# Minibinder variants against Porphyromonas phosphopantetheine adenylyltransferase

The target is phosphopantetheine adenylyltransferase from Porphyromonas.

Target sequence: MSKPLIGLFAGSFDPFTIGHDDLVRRALGVVDELHILVGVNVGKRYDTAPDVRVQQIAELYRDEPRITVASTEGLTAHYARRVGATILIRGIRSVRDMEAEREMAETNLSHFGLDTLFFFTRPELAAISSHLVRELAHFGEDVTPYLPKRDDH

Starting binder sequence: SELEARVVFLARHADQDPGGEYLKMAHPLIKDAVPPGEERRRILAAGFEATPPSQREEFLRRFADLRQ

The predicted pose of the binder on its target:
Amino acid sequence: MSKPLIGLFAGSFDPFTIGHDDLVRRALGVVDELHILVGVNVGKRYDTAPDVRVQQIAELYRDEPRITVASTEGLTAHYARRVGATILIRGIRSVRDMEAEREMAETNLSHFGLDTLFFFTRPELAAISSHLVRELAHFGEDVTPYLPKRDDH
Amino acid sequence: SELEARVVFLARHADQDPGGEYLKMAHPLIKDAVPPGEERRRILAAGFEATPPSQREEFLRRFADLRQ
Repeated sequence: MSKPLIGLFAGSFDPFTIGHDDLVRRALGVVDELHILVGVNVGKRYDTAPDVRVQQIAELYRDEPRITVASTEGLTAHYARRVGATILIRGIRSVRDMEAEREMAETNLSHFGLDTLFFFTRPELAAISSHLVRELAHFGEDVTPYLPKRDDH
Repeated sequence: SELEARVVFLARHADQDPGGEYLKMAHPLIKDAVPPGEERRRILAAGFEATPPSQREEFLRRFADLRQ
């Protein structure tokens, strides 16, 4: 039997946005399984605790058996090896993002042998980032339009 | 060197990922390729200088084991 293609979508996801959700749904058109990995930088303070972020994302996809949600304090590439993920999924919002993402992808490939698949972010979602959402929330704006909802079918 | 340039690039972008992946990645690049000595110290100094001020305390903590 052929092995499943397992993808890995990593980020801090503080919060997880409709831009992230779009990438997840597009990635499921390409991979057999997808891990959504919440990265934790020890010593950094977050608006939402890692456990809570994992739970919130997992709830969005509770009816999607192809998705696993987890967190890590370590390298994304080490998690990928542990779960058998062979491809990273990333979004490209701008030319500036492309340069940084390319360097990370080349480093992951050369040092860990881990390849990366990029999706260009849809133009209407390109301005939406976790940073923007946190800034708007800080000033008391309603951020629910930027946060995904569970698919009711 | 190519390694130094990659470390500097990763450090320069350290504030662009709250999960800290840029600095997390730079650590094994140095540890695996550059033995203790003057070259390692030079690369660490270049990386620190490139690191945004808001991330410099994290840089020092993360690379403390390599500075000795």

All structures and outcomes here are computed predictions, not laboratory measurements.

## Mutant 1: E to D at position 21

In the starting design, binder E21 hydrogen-bonds to the side chain and backbone of target T76 and rests against target M104. What does shortening it to D do?

Prediction: The mutant comes out behind, and the start remains the working design. It cannot be placed reliably on the target. Since D keeps the charge, the likely problem is reach.

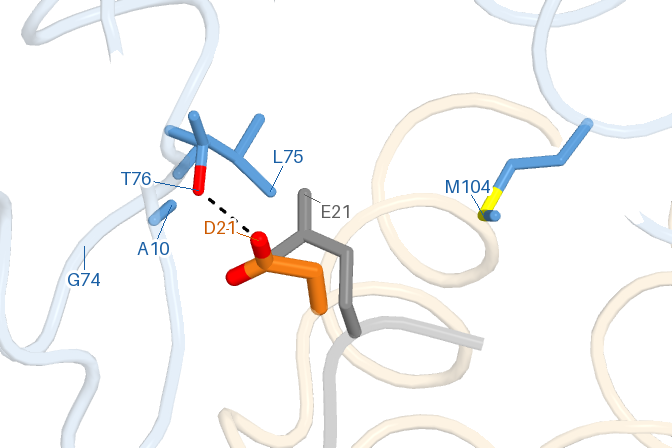
E to D at position 21, with the old side chain in gray, the new one in orange and target residues, including T76 and M104, in blue. Each close-up shows one of several predicted models, with close polar atoms joined by dashes; the text counts only contacts that most of the models share.

## Mutant 2: G to A at position 20

Binder G20, in the loop before helix 2, only grazes target N41. How does A fare here?

Prediction: Predicted affinity is lower, and no dependable binding arrangement emerges. The loop may need a backbone shape that G adopts more easily, or lack room for a methyl group.

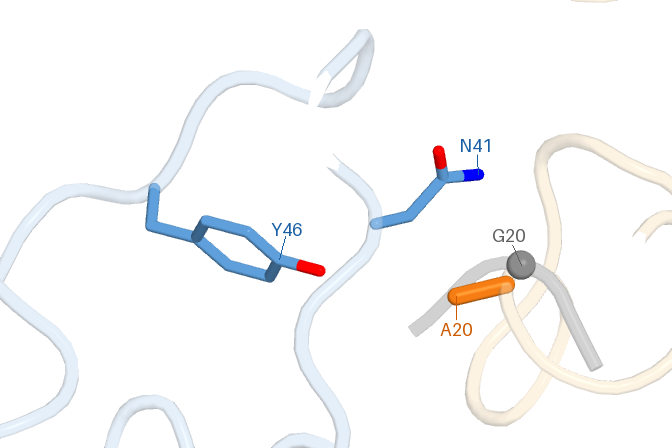
G to A at position 20, with target N41 and Y46.

## Mutant 3: G to L at position 20

What if the same G20, at the edge of target N41, becomes the larger, hydrophobic L?

Prediction: The calculation disfavors L and leaves the binder's placement uncertain. With both a small and a large side chain behind, this loop position probably suits having none.

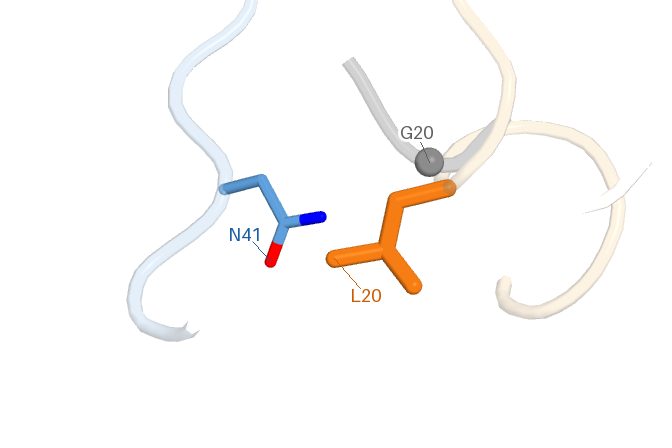
G to L at position 20, beside target N41.

## Mutant 4: M to L at position 25 and L to Q at position 29

On binder helix 2, M25 lies against target T107 and F112, and L29 against target T107 and H111. What follows from putting L at 25 and Q at 29?

Prediction: The pair falls behind in the prediction, with no trustworthy contacts to inspect. Branched L may fit less well than flexible M, or polar Q may weaken the hydrophobic patch; the effects cannot be separated.

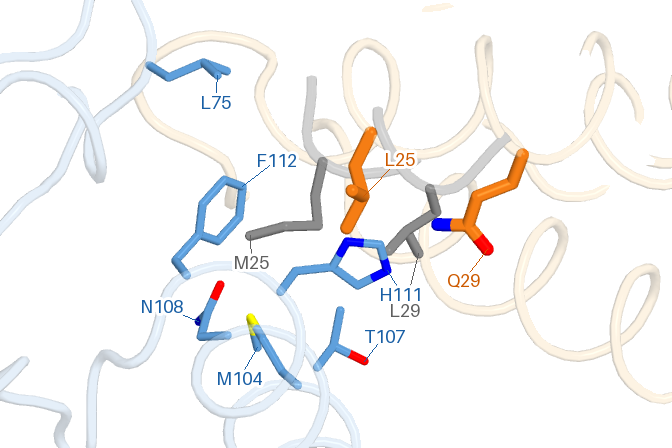
M to L at position 25 and L to Q at position 29, with target residues including T107, H111 and F112.

## Mutant 5: L to H at position 29

Binder L29 meets target T107 and H111. How does the design respond when this residue alone becomes H?

Prediction: Modelled affinity drops, and the bound geometry is unresolved. H, like Q, is more polar than L, which suggests a preference for a nonpolar side chain here.

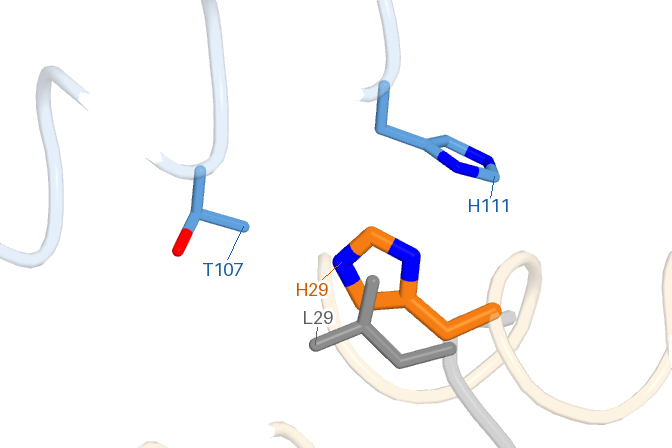
L to H at position 29, with target T107 and H111.

## Mutant 6: F to R at position 9

F9, on binder helix 1, sits against target A100 and E103. What happens when R replaces the aromatic ring?

Prediction: This mutant comes out ahead and becomes the working design. R9 still lies against target E103 and adds a salt bridge to it, so a positive charge plausibly suits this acidic surface better. Binder L10, H13 and Q16 also gain contacts with target T107, E103 and A100, respectively.

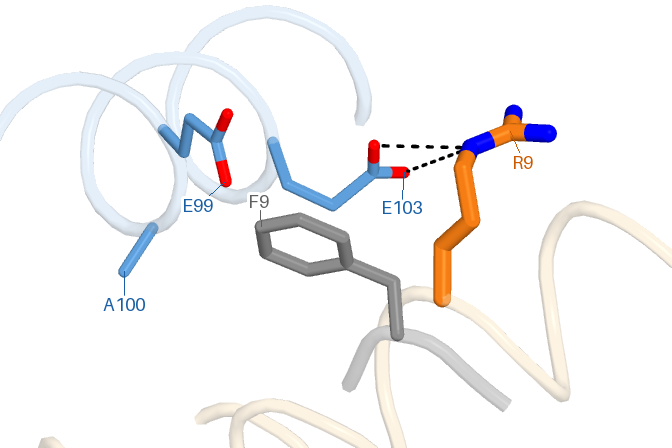
F to R at position 9, with target E99, A100 and E103.

## Mutant 7: R to L at position 6 and R to E at position 62

Binder R6 now forms a salt bridge with target E103 and both touches and hydrogen-bonds to target T107. R62, on binder helix 4, hydrogen-bonds to target N41. What is the effect of L at 6 together with E at 62?

Prediction: Predicted affinity is far lower, and the complex cannot be modelled with confidence. L cannot make the polar contacts of R6, and E reverses the charge at 62. Either change, or both, could be responsible.

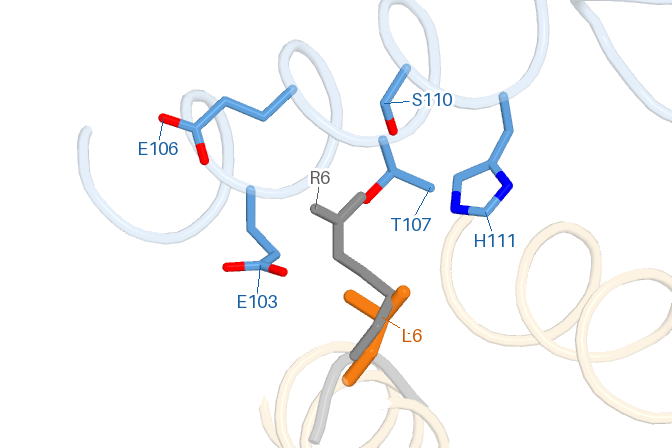
R to L at position 6, with target residues including E103, E106 and T107.

## Mutant 8: R to K at position 61

From binder helix 4, R61 hydrogen-bonds to target N41 and the backbone of target V42. How does K, with the same charge, compare?

Prediction: K is disfavored by the calculation. It makes no lasting contact with the target, and binder K24 loses its packing against target G74. The longer reach and branched hydrogen-bonding tip of R probably matter beyond its charge.

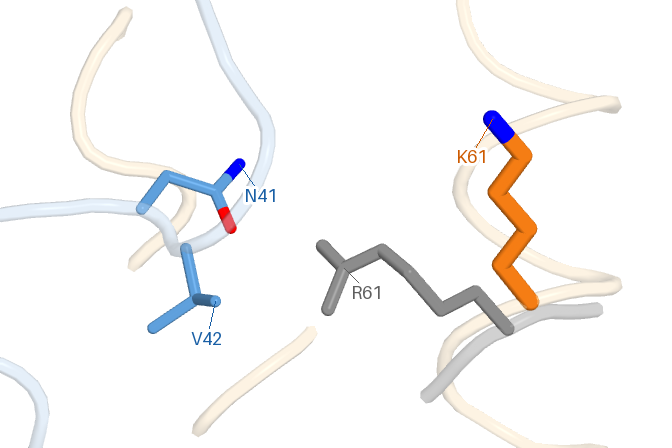
R to K at position 61, with target N41 and V42.

## Mutant 9: G to S at position 19

The backbone of binder loop residue G19 hydrogen-bonds to target S12. What comes of changing it to S?

Prediction: Predicted affinity is higher, so S19 joins R9 in the working design. S19 trades that bond for contact with target G39, while the backbone of binder P18 gains a hydrogen bond to target Y46. A small side chain may help seat the loop.

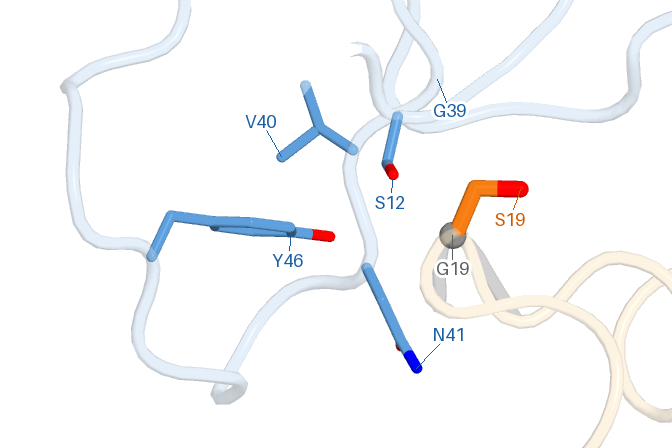
G to S at position 19, with target residues including S12, G39 and Y46.

## Mutant 10: E to D at position 21, alongside R9 and S19

In this working design, binder E21 hydrogen-bonds to the side chain and backbone of target T76 and nestles against target T76 and M104. How does D fare in this setting?

Prediction: The mutant comes out far behind. D21 only brushes target T76 and M104, apparently too short for the hydrogen bonds, and binder K24 and M25 lose contact with target L75. New bonds from binder S19 to the target backbone at S12 and G39, and contact between binder M25 and target F112, do not compensate.

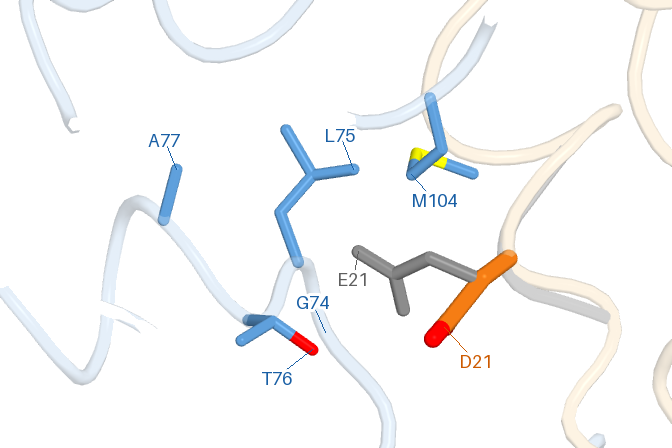
E to D at position 21, with target residues including L75, T76 and M104.

## Mutant 11: Y to S at position 22

Y22, on binder helix 2, covers target A100 and M104 and hydrogen-bonds to the A100 backbone. What does S, which also carries a hydroxyl, do here?

Prediction: Computed affinity is lower. S22 scarcely reaches target M104, and binder H13 loses contact with target E103. The ring likely supplies both a packing surface and the length to position its hydroxyl.

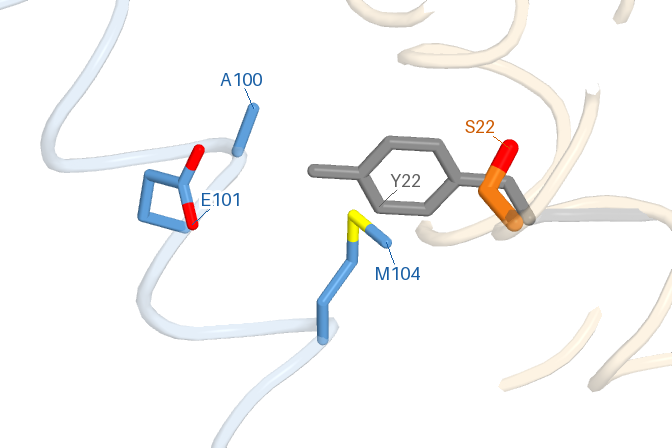
Y to S at position 22, with target A100, E101 and M104.

## Mutant 12: H to N at position 13

On binder helix 1, H13 lies across target E99, A100 and E103. What is the result of changing it to N?

Prediction: The calculation disfavors this mutant. N13 retains only target A100, suggesting that the ring covers this helix better than a smaller amide. The backbone hydrogen bond of binder P18 also moves from target Y46 to K44.

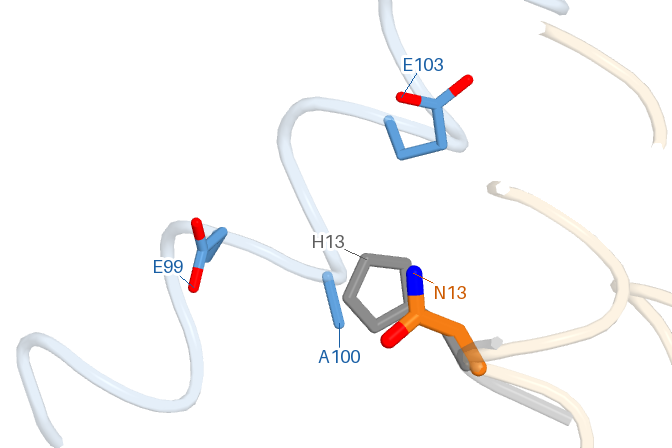
H to N at position 13, with target E99, A100 and E103.

## Mutant 13: Q to M at position 16

Q16, near the end of binder helix 1, touches target A100. How does the less polar M compare?

Prediction: The two come out about level, and the working design keeps Q. M16 touches target D97 as well as A100, but a nonpolar side chain may gain little beside an acidic residue.

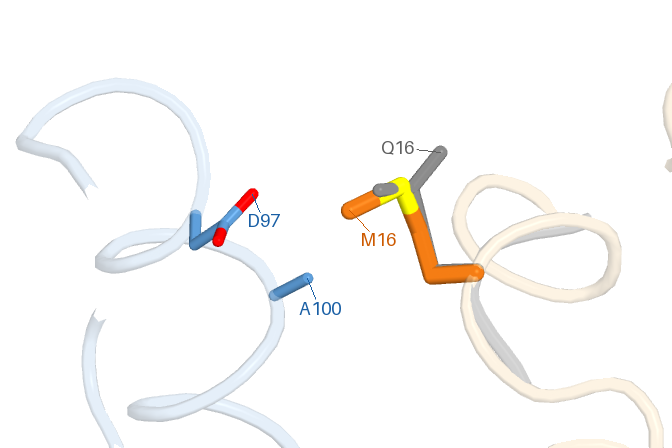
Q to M at position 16, with target D97 and A100.

## Mutant 14: R to K at position 6 and P to E at position 28

Binder R6 now touches and hydrogen-bonds to target T107, while P28, in binder helix 2, only skims target L75, H111 and F112. What happens with K at 6 and E at 28?

Prediction: The pair is favored by the calculation, and both changes enter the working design. K6 keeps the contacts with target T107 and adds a salt bridge to target E106. E28 rests on target L75 and hydrogen-bonds to target H78, and removing P may also steady the helix. Neither change can be credited alone.

Elsewhere, binder M25 and L29 gain contacts with target F112 and T107, respectively, and binder D32 gains a hydrogen bond to target H111. Binder L10 leaves target T107, and binder P18 loses its bond to target Y46.

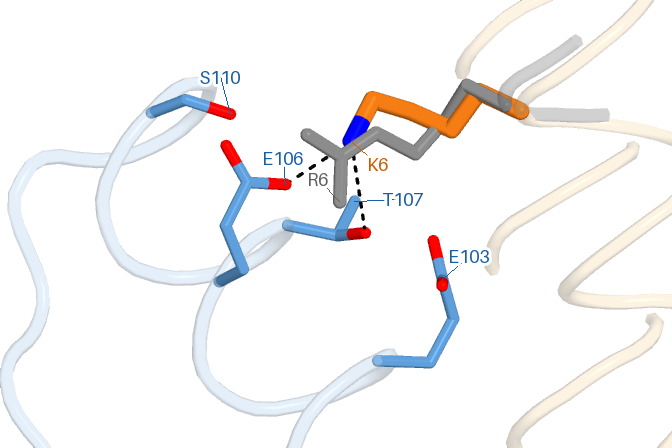
R to K at position 6, with target E103, E106, T107 and S110.

## Mutant 15: K to I at position 24

K24, on binder helix 2, hydrogen-bonds to the target backbone at V40, E73 and G74 and lies along target G74 and L75. What does hydrophobic I do in its place?

Prediction: Predicted affinity falls sharply. I24 keeps only the contact with target L75, and binder E21 loses its packing against target T76. The amino group of K probably anchors the binder among backbone carbonyls, which I cannot do.

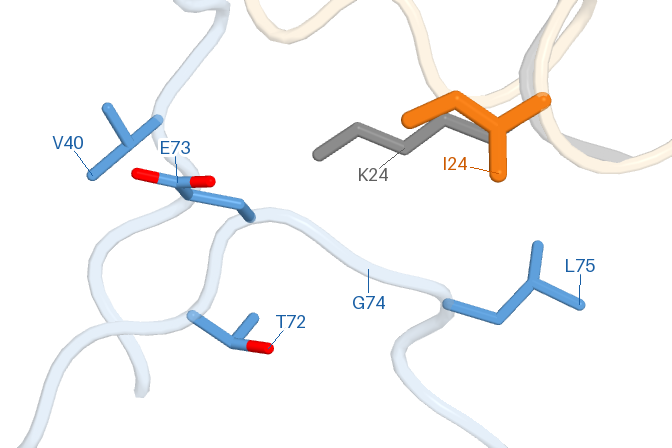
K to I at position 24, with target residues including V40, E73, G74 and L75.

## Mutant 16: K to N at position 6

Binder K6 forms a salt bridge with target E106, and touches and hydrogen-bonds to target T107. How does the short, neutral N fare?

Prediction: Expected affinity is about unchanged, and K6 stays. N6 retains only the hydrogen bond to target T107, which suggests that the salt bridge adds little.

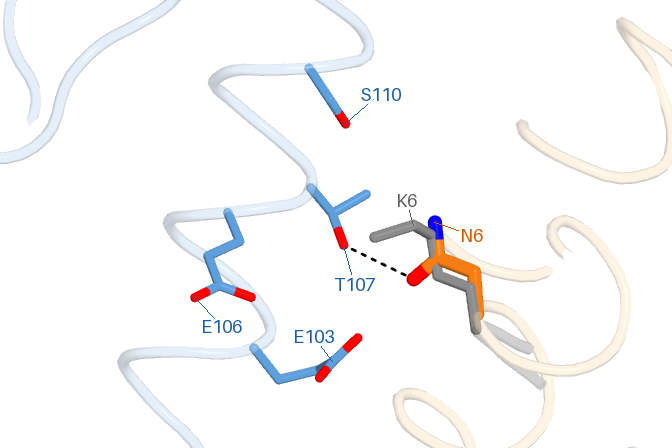
K to N at position 6, with target residues including E106 and T107.

## Mutant 17: K to Q at position 6

What if binder K6, with those same contacts to target E106 and T107, becomes the longer amide Q?

Prediction: The calculation has no clear preference, so the working design keeps K6. Q6 likewise holds only the hydrogen bond to target T107. R, K, N and Q all make this bond, so it may matter more than charge.

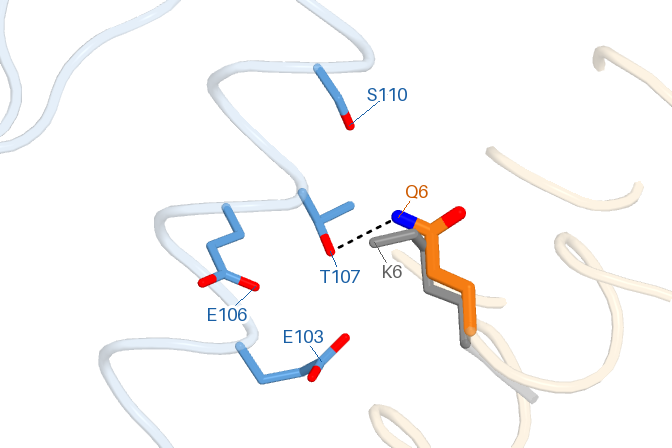
K to Q at position 6, with target residues including E106 and T107.

## The final design and what the target wants

The best design overall is mutant 14, which comes out far ahead of the start and has a confidently predicted interface. It carries R to K at position 6, F to R at position 9, G to S at position 19 and P to E at position 28.

Final binder sequence: SELEAKVVRLARHADQDPSGEYLKMAHELIKDAVPPGEERRRILAAGFEATPPSQREEFLRRFADLRQ

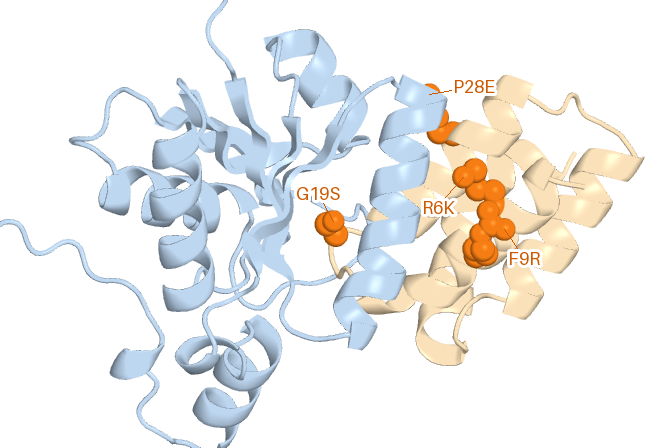
The final complex, with the target in pale blue, the binder in pale orange and side chains that differ from the start as orange spheres.

The predictions most strongly favor long polar side chains on binder helix 2 that reach the target's loops: E21 for target T76, and K24 for the target backbone at V40, E73 and G74. Around them, they favor aromatic Y22 over target A100 and M104, and nonpolar L29 against target T107 and H111. Binder M25 and E28 extend this face to target L75, though each is changed only as part of a pair.

On binder helix 1, the calculation prefers positive R9 opposite target E103, with the H13 ring nearby, while position 6 accepts several side chains that hydrogen-bond to target T107. In the binder loop it favors S19 and G20. On helix 4 it prefers R to K at 61, although in the final model it is E58 and R62 that bond to target N41.

The predictions argue against shortening binder residues 13, 21 or 22, adding a side chain at 20, making 24 hydrophobic or 29 polar, and combining L at 6 with E at 62. Keeping a charge is not enough when the side chain no longer reaches its partner.